Changing a minibinder against an Immunity protein 30 domain-containing protein

The target is an Immunity protein 30 domain-containing protein from Actinomycetes.

Target sequence: MLMGNTPKLEGPTKTTTADPVAEFLRTVRGVLTTAEETIGVEDLEEGLERALAILQRNPEARESFENEIISLIDSPREGVVELVSFVMYELRWTAIQEAVRERMRDPSGNVSNIRLYEAMLDAFSDSWHERDLYRRFA

Starting binder: SELEAVIDLKSFLKYQFLSAALEYKRKFREADDGDDDDQKELARIAGILAYLKKEIKKLMVRQKQLEAEIAAQ

However plausible they seem, all structures and binding effects here are computed predictions, not measurements.

Mutant 1. Should I worry that F12->Y and F17->W might wreck the starting design's binding?

Result: Yes, binding is predicted to worsen. Binder position 12 makes no lasting contact either way, and both rings at 17 rest on target I39 and G40, so the contacts leave the loss unexplained. The starting design remains the parent, the best design so far.

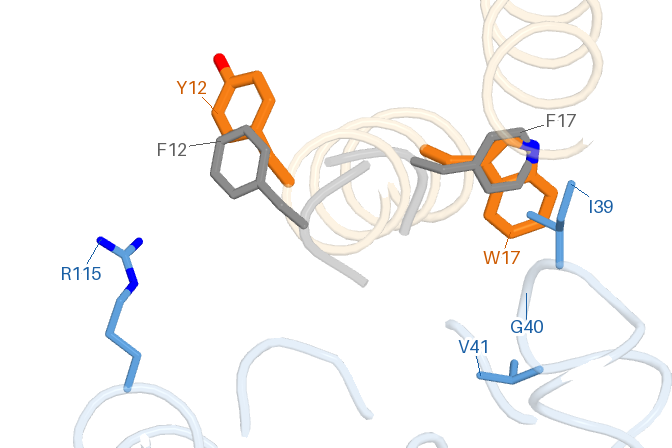
F17->W and F12->Y, with old side chains gray, new ones orange, and target I39, G40, V41 and R115 blue. Only one of the repeated predictions is pictured each time, with dashes for its possible hydrogen bonds; the text follows the consensus of the predictions, so the two can differ.

Mutant 2. How would you characterise binding after K14->G, Y15->L and L18->Q?

Result: Impaired, by prediction. Glycine gives up K14's salt bridge to target E78 and its hydrogen bonds to the target backbone at A35 and T38. Position 15 loses a faint touch on target E130, while Q18 stays on target L133 and adds a hydrogen bond to E82. The missing lysine is a likely cause, though it is not isolated.

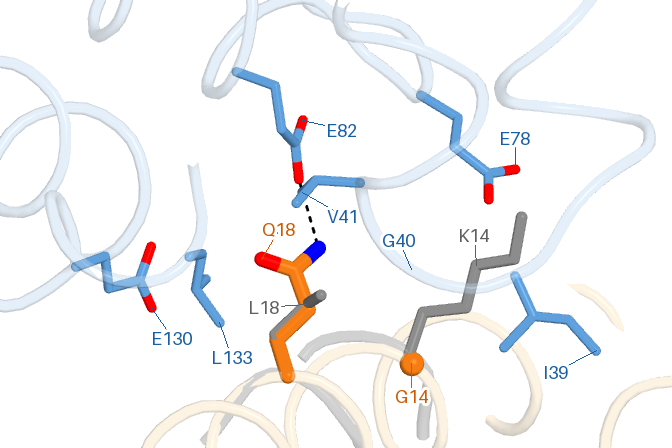
L18->Q and K14->G, with target I39, E78, E82 and L133.

Mutant 3. In which direction do F12->Y and K58->P shift affinity?

Result: Upward; predicted affinity rises. Neither position holds the target before or after, so contacts offer no explanation. Proline may alter the binder's second helix, but that is conjecture. Both changes pass into the new parent.

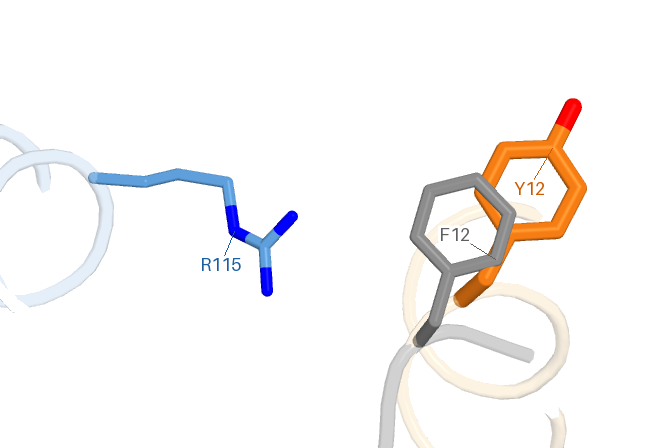
F12->Y, with target R115.

Mutant 4. Before I order L18->G, R26->E and M60->I, do they hurt binding?

Result: Yes, modelled binding suffers. L18 lies against target G40 and L133, whereas glycine only grazes L133. E26 forfeits arginine's bonds to target D132 and the H129 backbone. M60 spans target E37 to I39, but I60 reaches only E37. New contacts from binder K10 and K64 apparently cannot compensate.

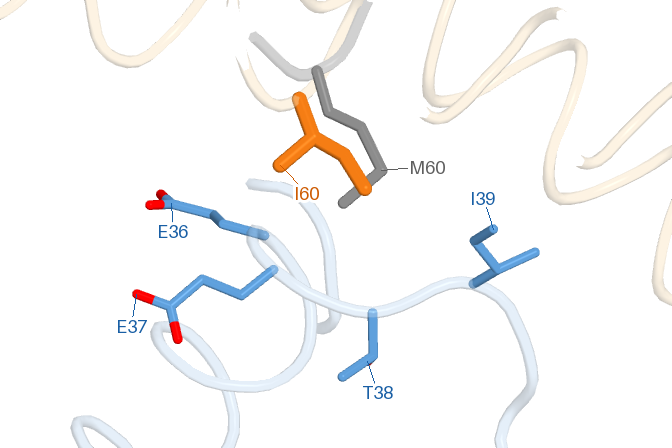
M60->I, with target E36 through I39.

Mutant 5. Is there reason to fear for binding with K14->H, R26->N and R29->H?

Result: Yes, binding is predicted to weaken. The parent's K14 pairs with target E78, and its R26 and R29 with target D132. The shorter, largely neutral replacements lose these salt bridges and the backbone hydrogen bonds from 14 and 26. Despite gains elsewhere, this acidic surface seems to miss the long, positive side chains.

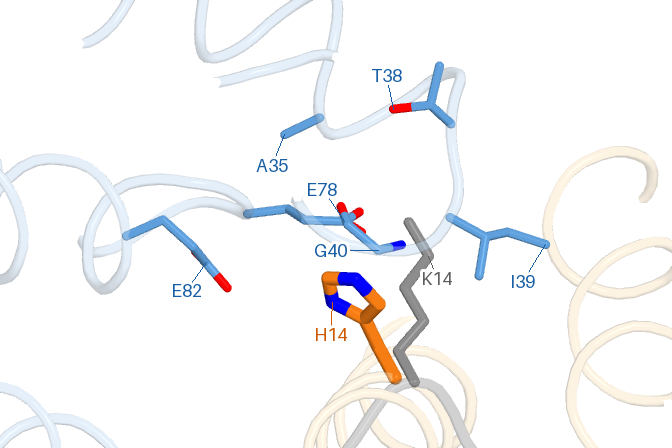
K14->H, with target A35, T38, G40, E78 and E82.

Mutant 6. What is the binding outcome of Y15->R?

Result: Essentially unchanged predicted binding. Tyrosine has no stable partner, while arginine forms salt bridges with target E82 and E130. The cost of stripping water from those charges may cancel their attraction. The parent stays.

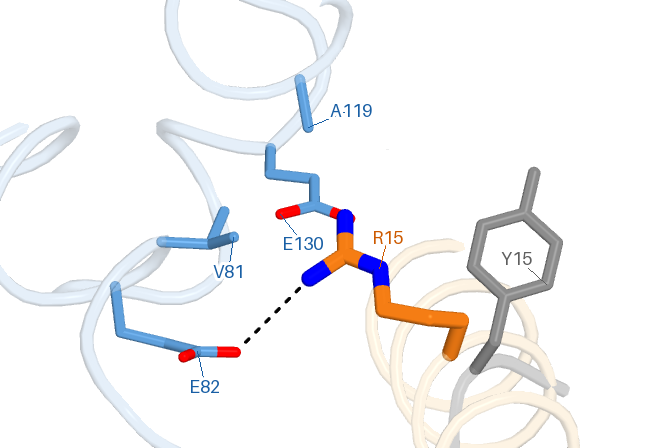
Y15->R, with target V81, E82, A119 and E130.

Mutant 7. Which way does F17->W alone move affinity?

Result: Downward; predicted affinity drops sharply. Tryptophan covers target I39 and G40 as phenylalanine does, but binder K14 loses its hold on target I39 and the backbone of A35 and T38. In this parent, the larger ring may unsettle the neighbouring lysine.

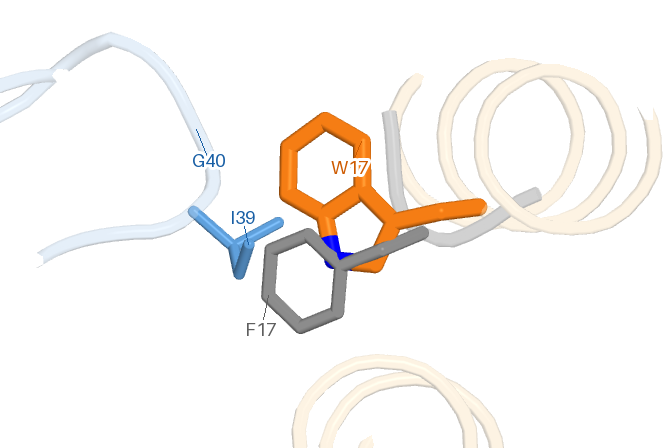
F17->W, with target I39 and G40.

Mutant 8. If I order K25->F, R26->K and M60->V, will binding suffer?

Result: Yes, severely, according to the prediction. Position 25 moves from target L133 to D132. K26 keeps its charge yet loses arginine's bonds to target H129 and D132. Short, branched V60 abandons target E37 to I39 and merely brushes E36. Reduced reach may matter, but no single change can be blamed.

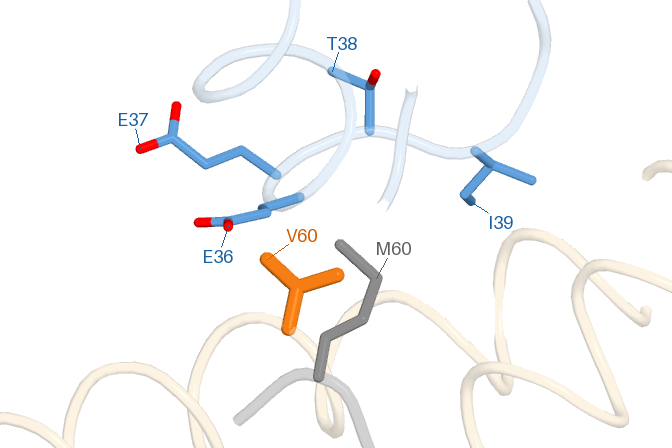
M60->V, with target E36 through I39.

Mutant 9. Should K14->Y and M60->H make me nervous about binding?

Result: Yes, weaker binding is expected. Y14 lies on target I39 and G40 and hydrogen-bonds to E82, but lacks lysine's backbone bonds and E78 salt bridge. H60 loses methionine's packing along target E37 to I39. The new contacts, including a salt bridge from binder K64 to target E36, seem a poor exchange.

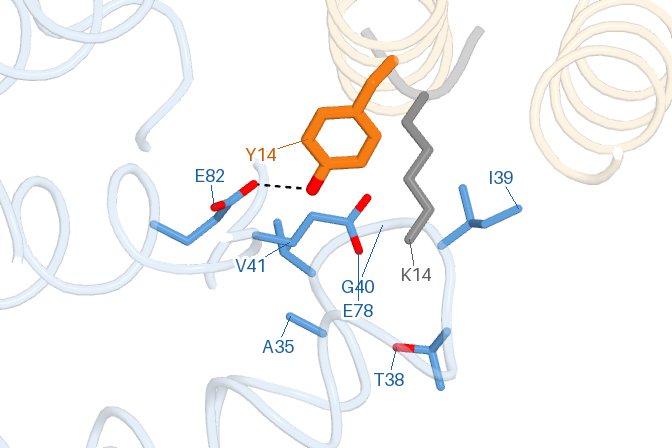
K14->Y, with target A35, T38, I39, G40, E78 and E82.

Mutant 10. How is binding best described after Y15->R, F17->W and K53->E?

Result: Improved, in the model. R15 bridges to target E82 and E130, W17 sits on target I39 and G40, and E53 keeps lysine's contact with I39. Alone, R15 is neutral and W17 very harmful, so the gain depends on E53 or on the combination. Binder K14 keeps its backbone bonds this time, which may help explain why tryptophan is tolerated. All three changes enter the parent.

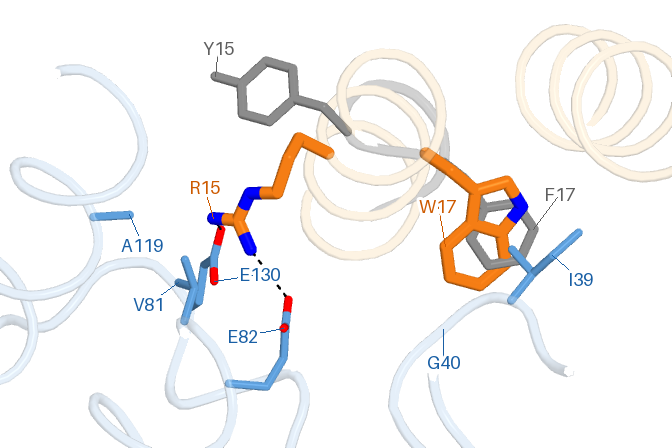
F17->W and Y15->R, with target I39, G40, E82 and E130.

Mutant 11. Does R26->H send affinity up or down?

Result: Neither; predicted affinity holds about level. Histidine swaps arginine's bond to the target H129 backbone and salt bridge with D132 for a hydrogen bond to D132. It also removes a positive charge near target R131, perhaps balancing the loss. The parent keeps R26.

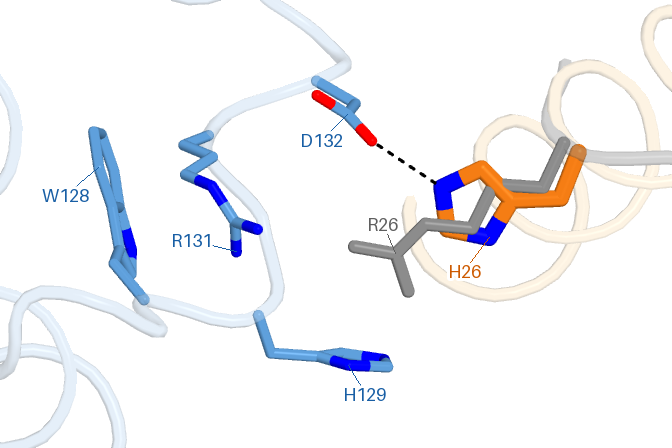
R26->H, with target W128, H129, R131 and D132.

Mutant 12. Before K64->L goes on the order sheet, does it harm binding?

Result: No, it is predicted to be essentially neutral. Leucine drops the salt bridge to target E37 and finds no other partner, suggesting that this pairing contributes little. The change is not kept.

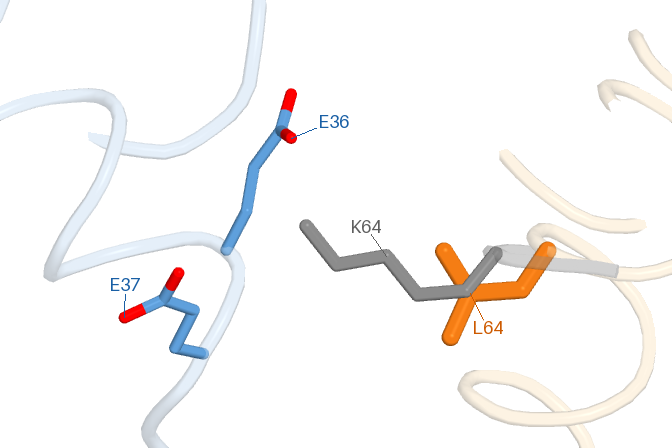
K64->L, with target E36 and E37.

Mutant 13. Need I worry about S11->K spoiling binding?

Result: No, it seems to leave modelled binding alone. Serine just skims target E78, while lysine lies against it and hydrogen-bonds to the target backbone at P76. Ordering a flexible side chain may cost what these contacts return. The parent keeps S11.

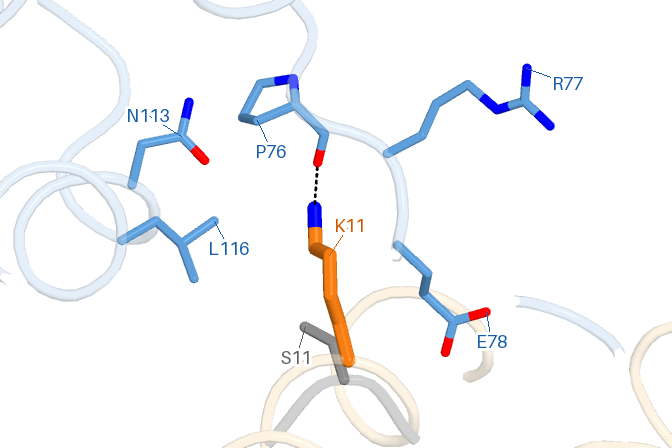
S11->K, with target P76, R77, E78 and L116.

Mutant 14. How would you describe the effect of K64->Y on binding?

Result: Little change is predicted. Like leucine, tyrosine loses the salt bridge to target E37 without replacing it, again suggesting that position 64 is peripheral. The parent stays.

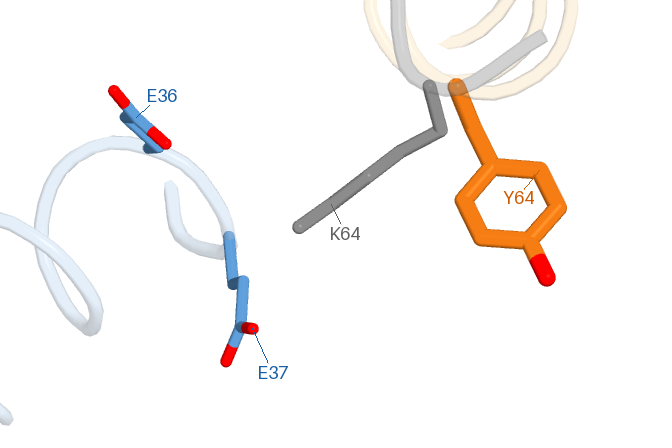
K64->Y, with target E36 and E37.

Mutant 15. Where does affinity go with K14->H, R15->I and L22->W?

Result: Downward; computed affinity falls steeply. H14 bonds to target G40 and E82 instead of A35, T38 and E78. I15 trades salt bridges with target E82 and E130 for packing against L116. W22 hydrogen-bonds to target H129 and D132, while binder R26 loses both partners. Shedding so much charge pairing plausibly outweighs the new contacts.

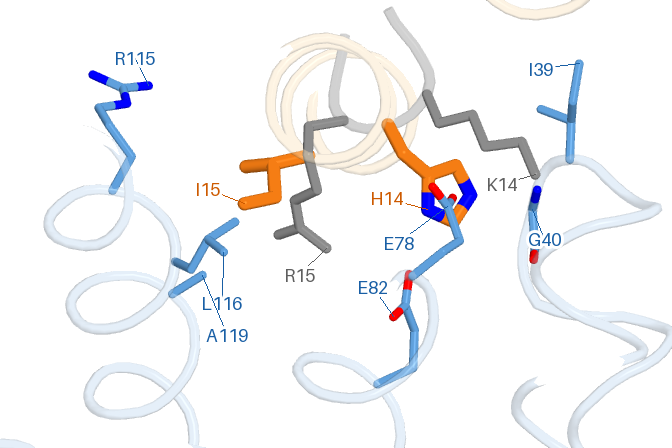
K14->H and R15->I, with target G40, E78, E82 and L116.

Mutant 16. Would ordering L22->A cost me any binding?

Result: No, it is predicted to help. Leucine touches target H129, D132 and L133, whereas alanine sits against E130 and L133. Binder R15 gains packing against target V81 and L116, and binder L18 against target E82, as though the smaller side chain lets the helix settle closer. Binder R26 loses both its attraction to target D132 and its repulsion from R131. A22 joins the parent.

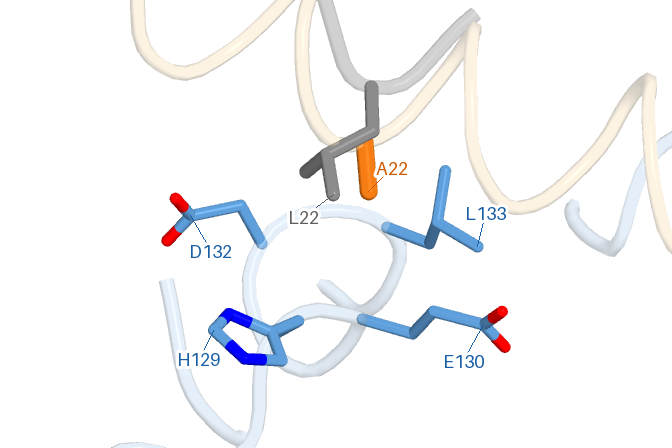
L22->A, with target H129, E130, D132 and L133.

Mutant 17. Should I be concerned that K14->R and R26->D might ruin binding?

Result: No, predicted binding is about the same. R14 keeps the salt bridge to target E78, adds one to E82, and bonds to the backbone of T38 and I39, so it plausibly does lysine's job. R26 now hardly meets target D132, and D26 puts a like charge nearby with no net penalty evident for the pair. Neither change is kept.

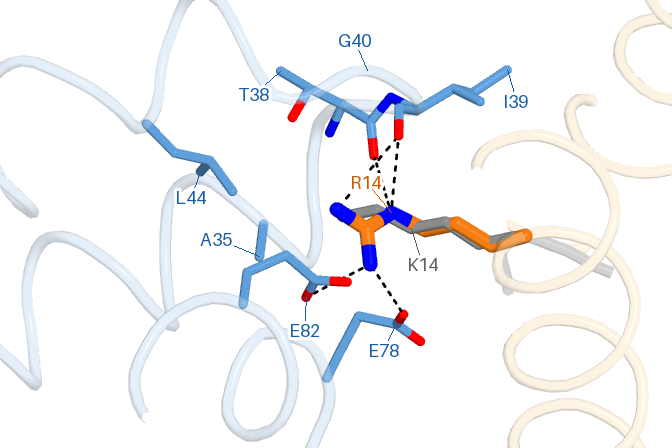
K14->R, with target A35, T38, I39, E78 and E82.

Mutant 18. Which way is affinity shifted by W17->F and A22->L?

Result: Downward; affinity is expected to drop. F17 still covers target I39 and G40. L22 returns to target H129 and D132, and binder R26 regains its salt bridge, but binder R15 leaves target V81 and L116. This fits a preference for alanine at 22, although the share due to position 17 is unknown.

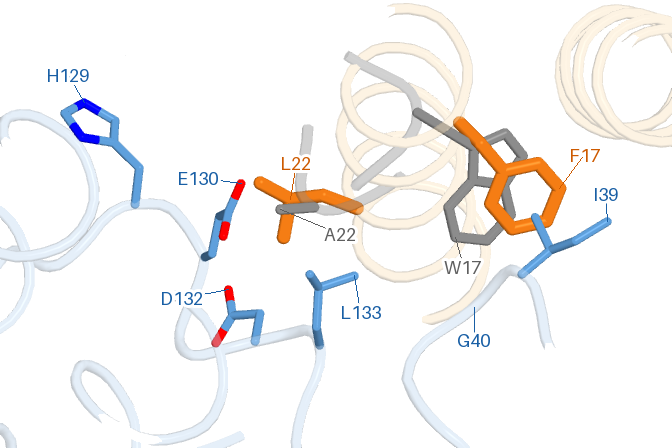
A22->L and W17->F, with target I39, G40, H129, D132 and L133.

Mutant 19. Before I add M60->Y to an order, is it bad for binding?

Result: Yes, predicted binding suffers. Methionine rests on target E37 and T38. Tyrosine shifts to E36 and I39 and hydrogen-bonds to target E78 and the T38 backbone. Meanwhile binder K10 loses its bond to the target E36 backbone, and binder L18 leaves target G40. The rigid ring may disturb more than it adds.

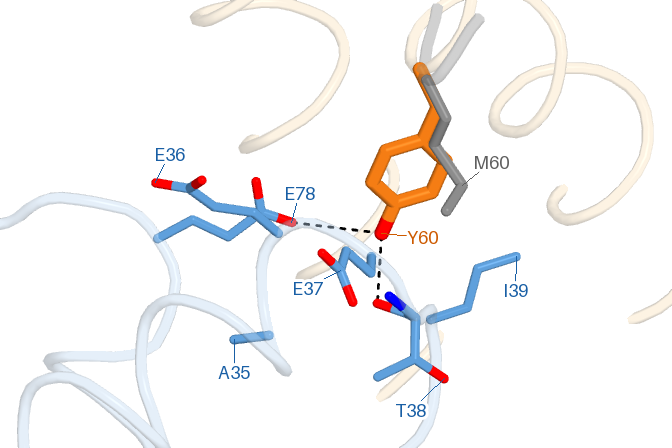
M60->Y, with target E36, E37, T38, I39 and E78.

The best design overall is mutant 16, which carries F12->Y, Y15->R, F17->W, L22->A, K53->E and K58->P. It is predicted to bind far better than the start, and its interface is modelled with confidence.

Final binder: SELEAVIDLKSYLKRQWLSAAAEYKRKFREADDGDDDDQKELARIAGILAYLEKEIKPLMVRQKQLEAEIAAQ

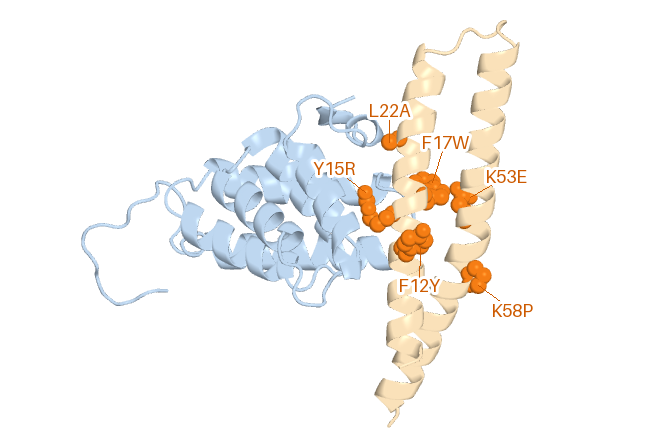
The final complex, with the target pale blue, the binder pale orange, and side chains that differ from the start as orange spheres.

The predictions favor a binder whose first helix offers long, positive side chains to the target's acids: K10 and K14 to target E78, R15 to E82 and E130, and R29 to D132. Position 14 appears to need lysine or arginine, which also reach the target backbone around T38. Every mutant with glycine, histidine or tyrosine there fares worse, though each carries other changes. Extra polar contacts do not guarantee a gain, as single changes at 11 and 15 show, and the salt bridges from 26 and 64 look dispensable.

For packing, the predictions favor covering target I39 and G40 with an aromatic ring at binder position 17, supported at I39 by positions 53, 56 and 57. Tryptophan features in a gain only alongside R15 and E53. Around target L133 they favor binder L18, a small A22 and K25, and along target E37 and T38, a flexible M60. They argue against bulk at 22, tryptophan introduced alone at 17, and branched or ring-shaped side chains at 60, where only tyrosine is tested by itself.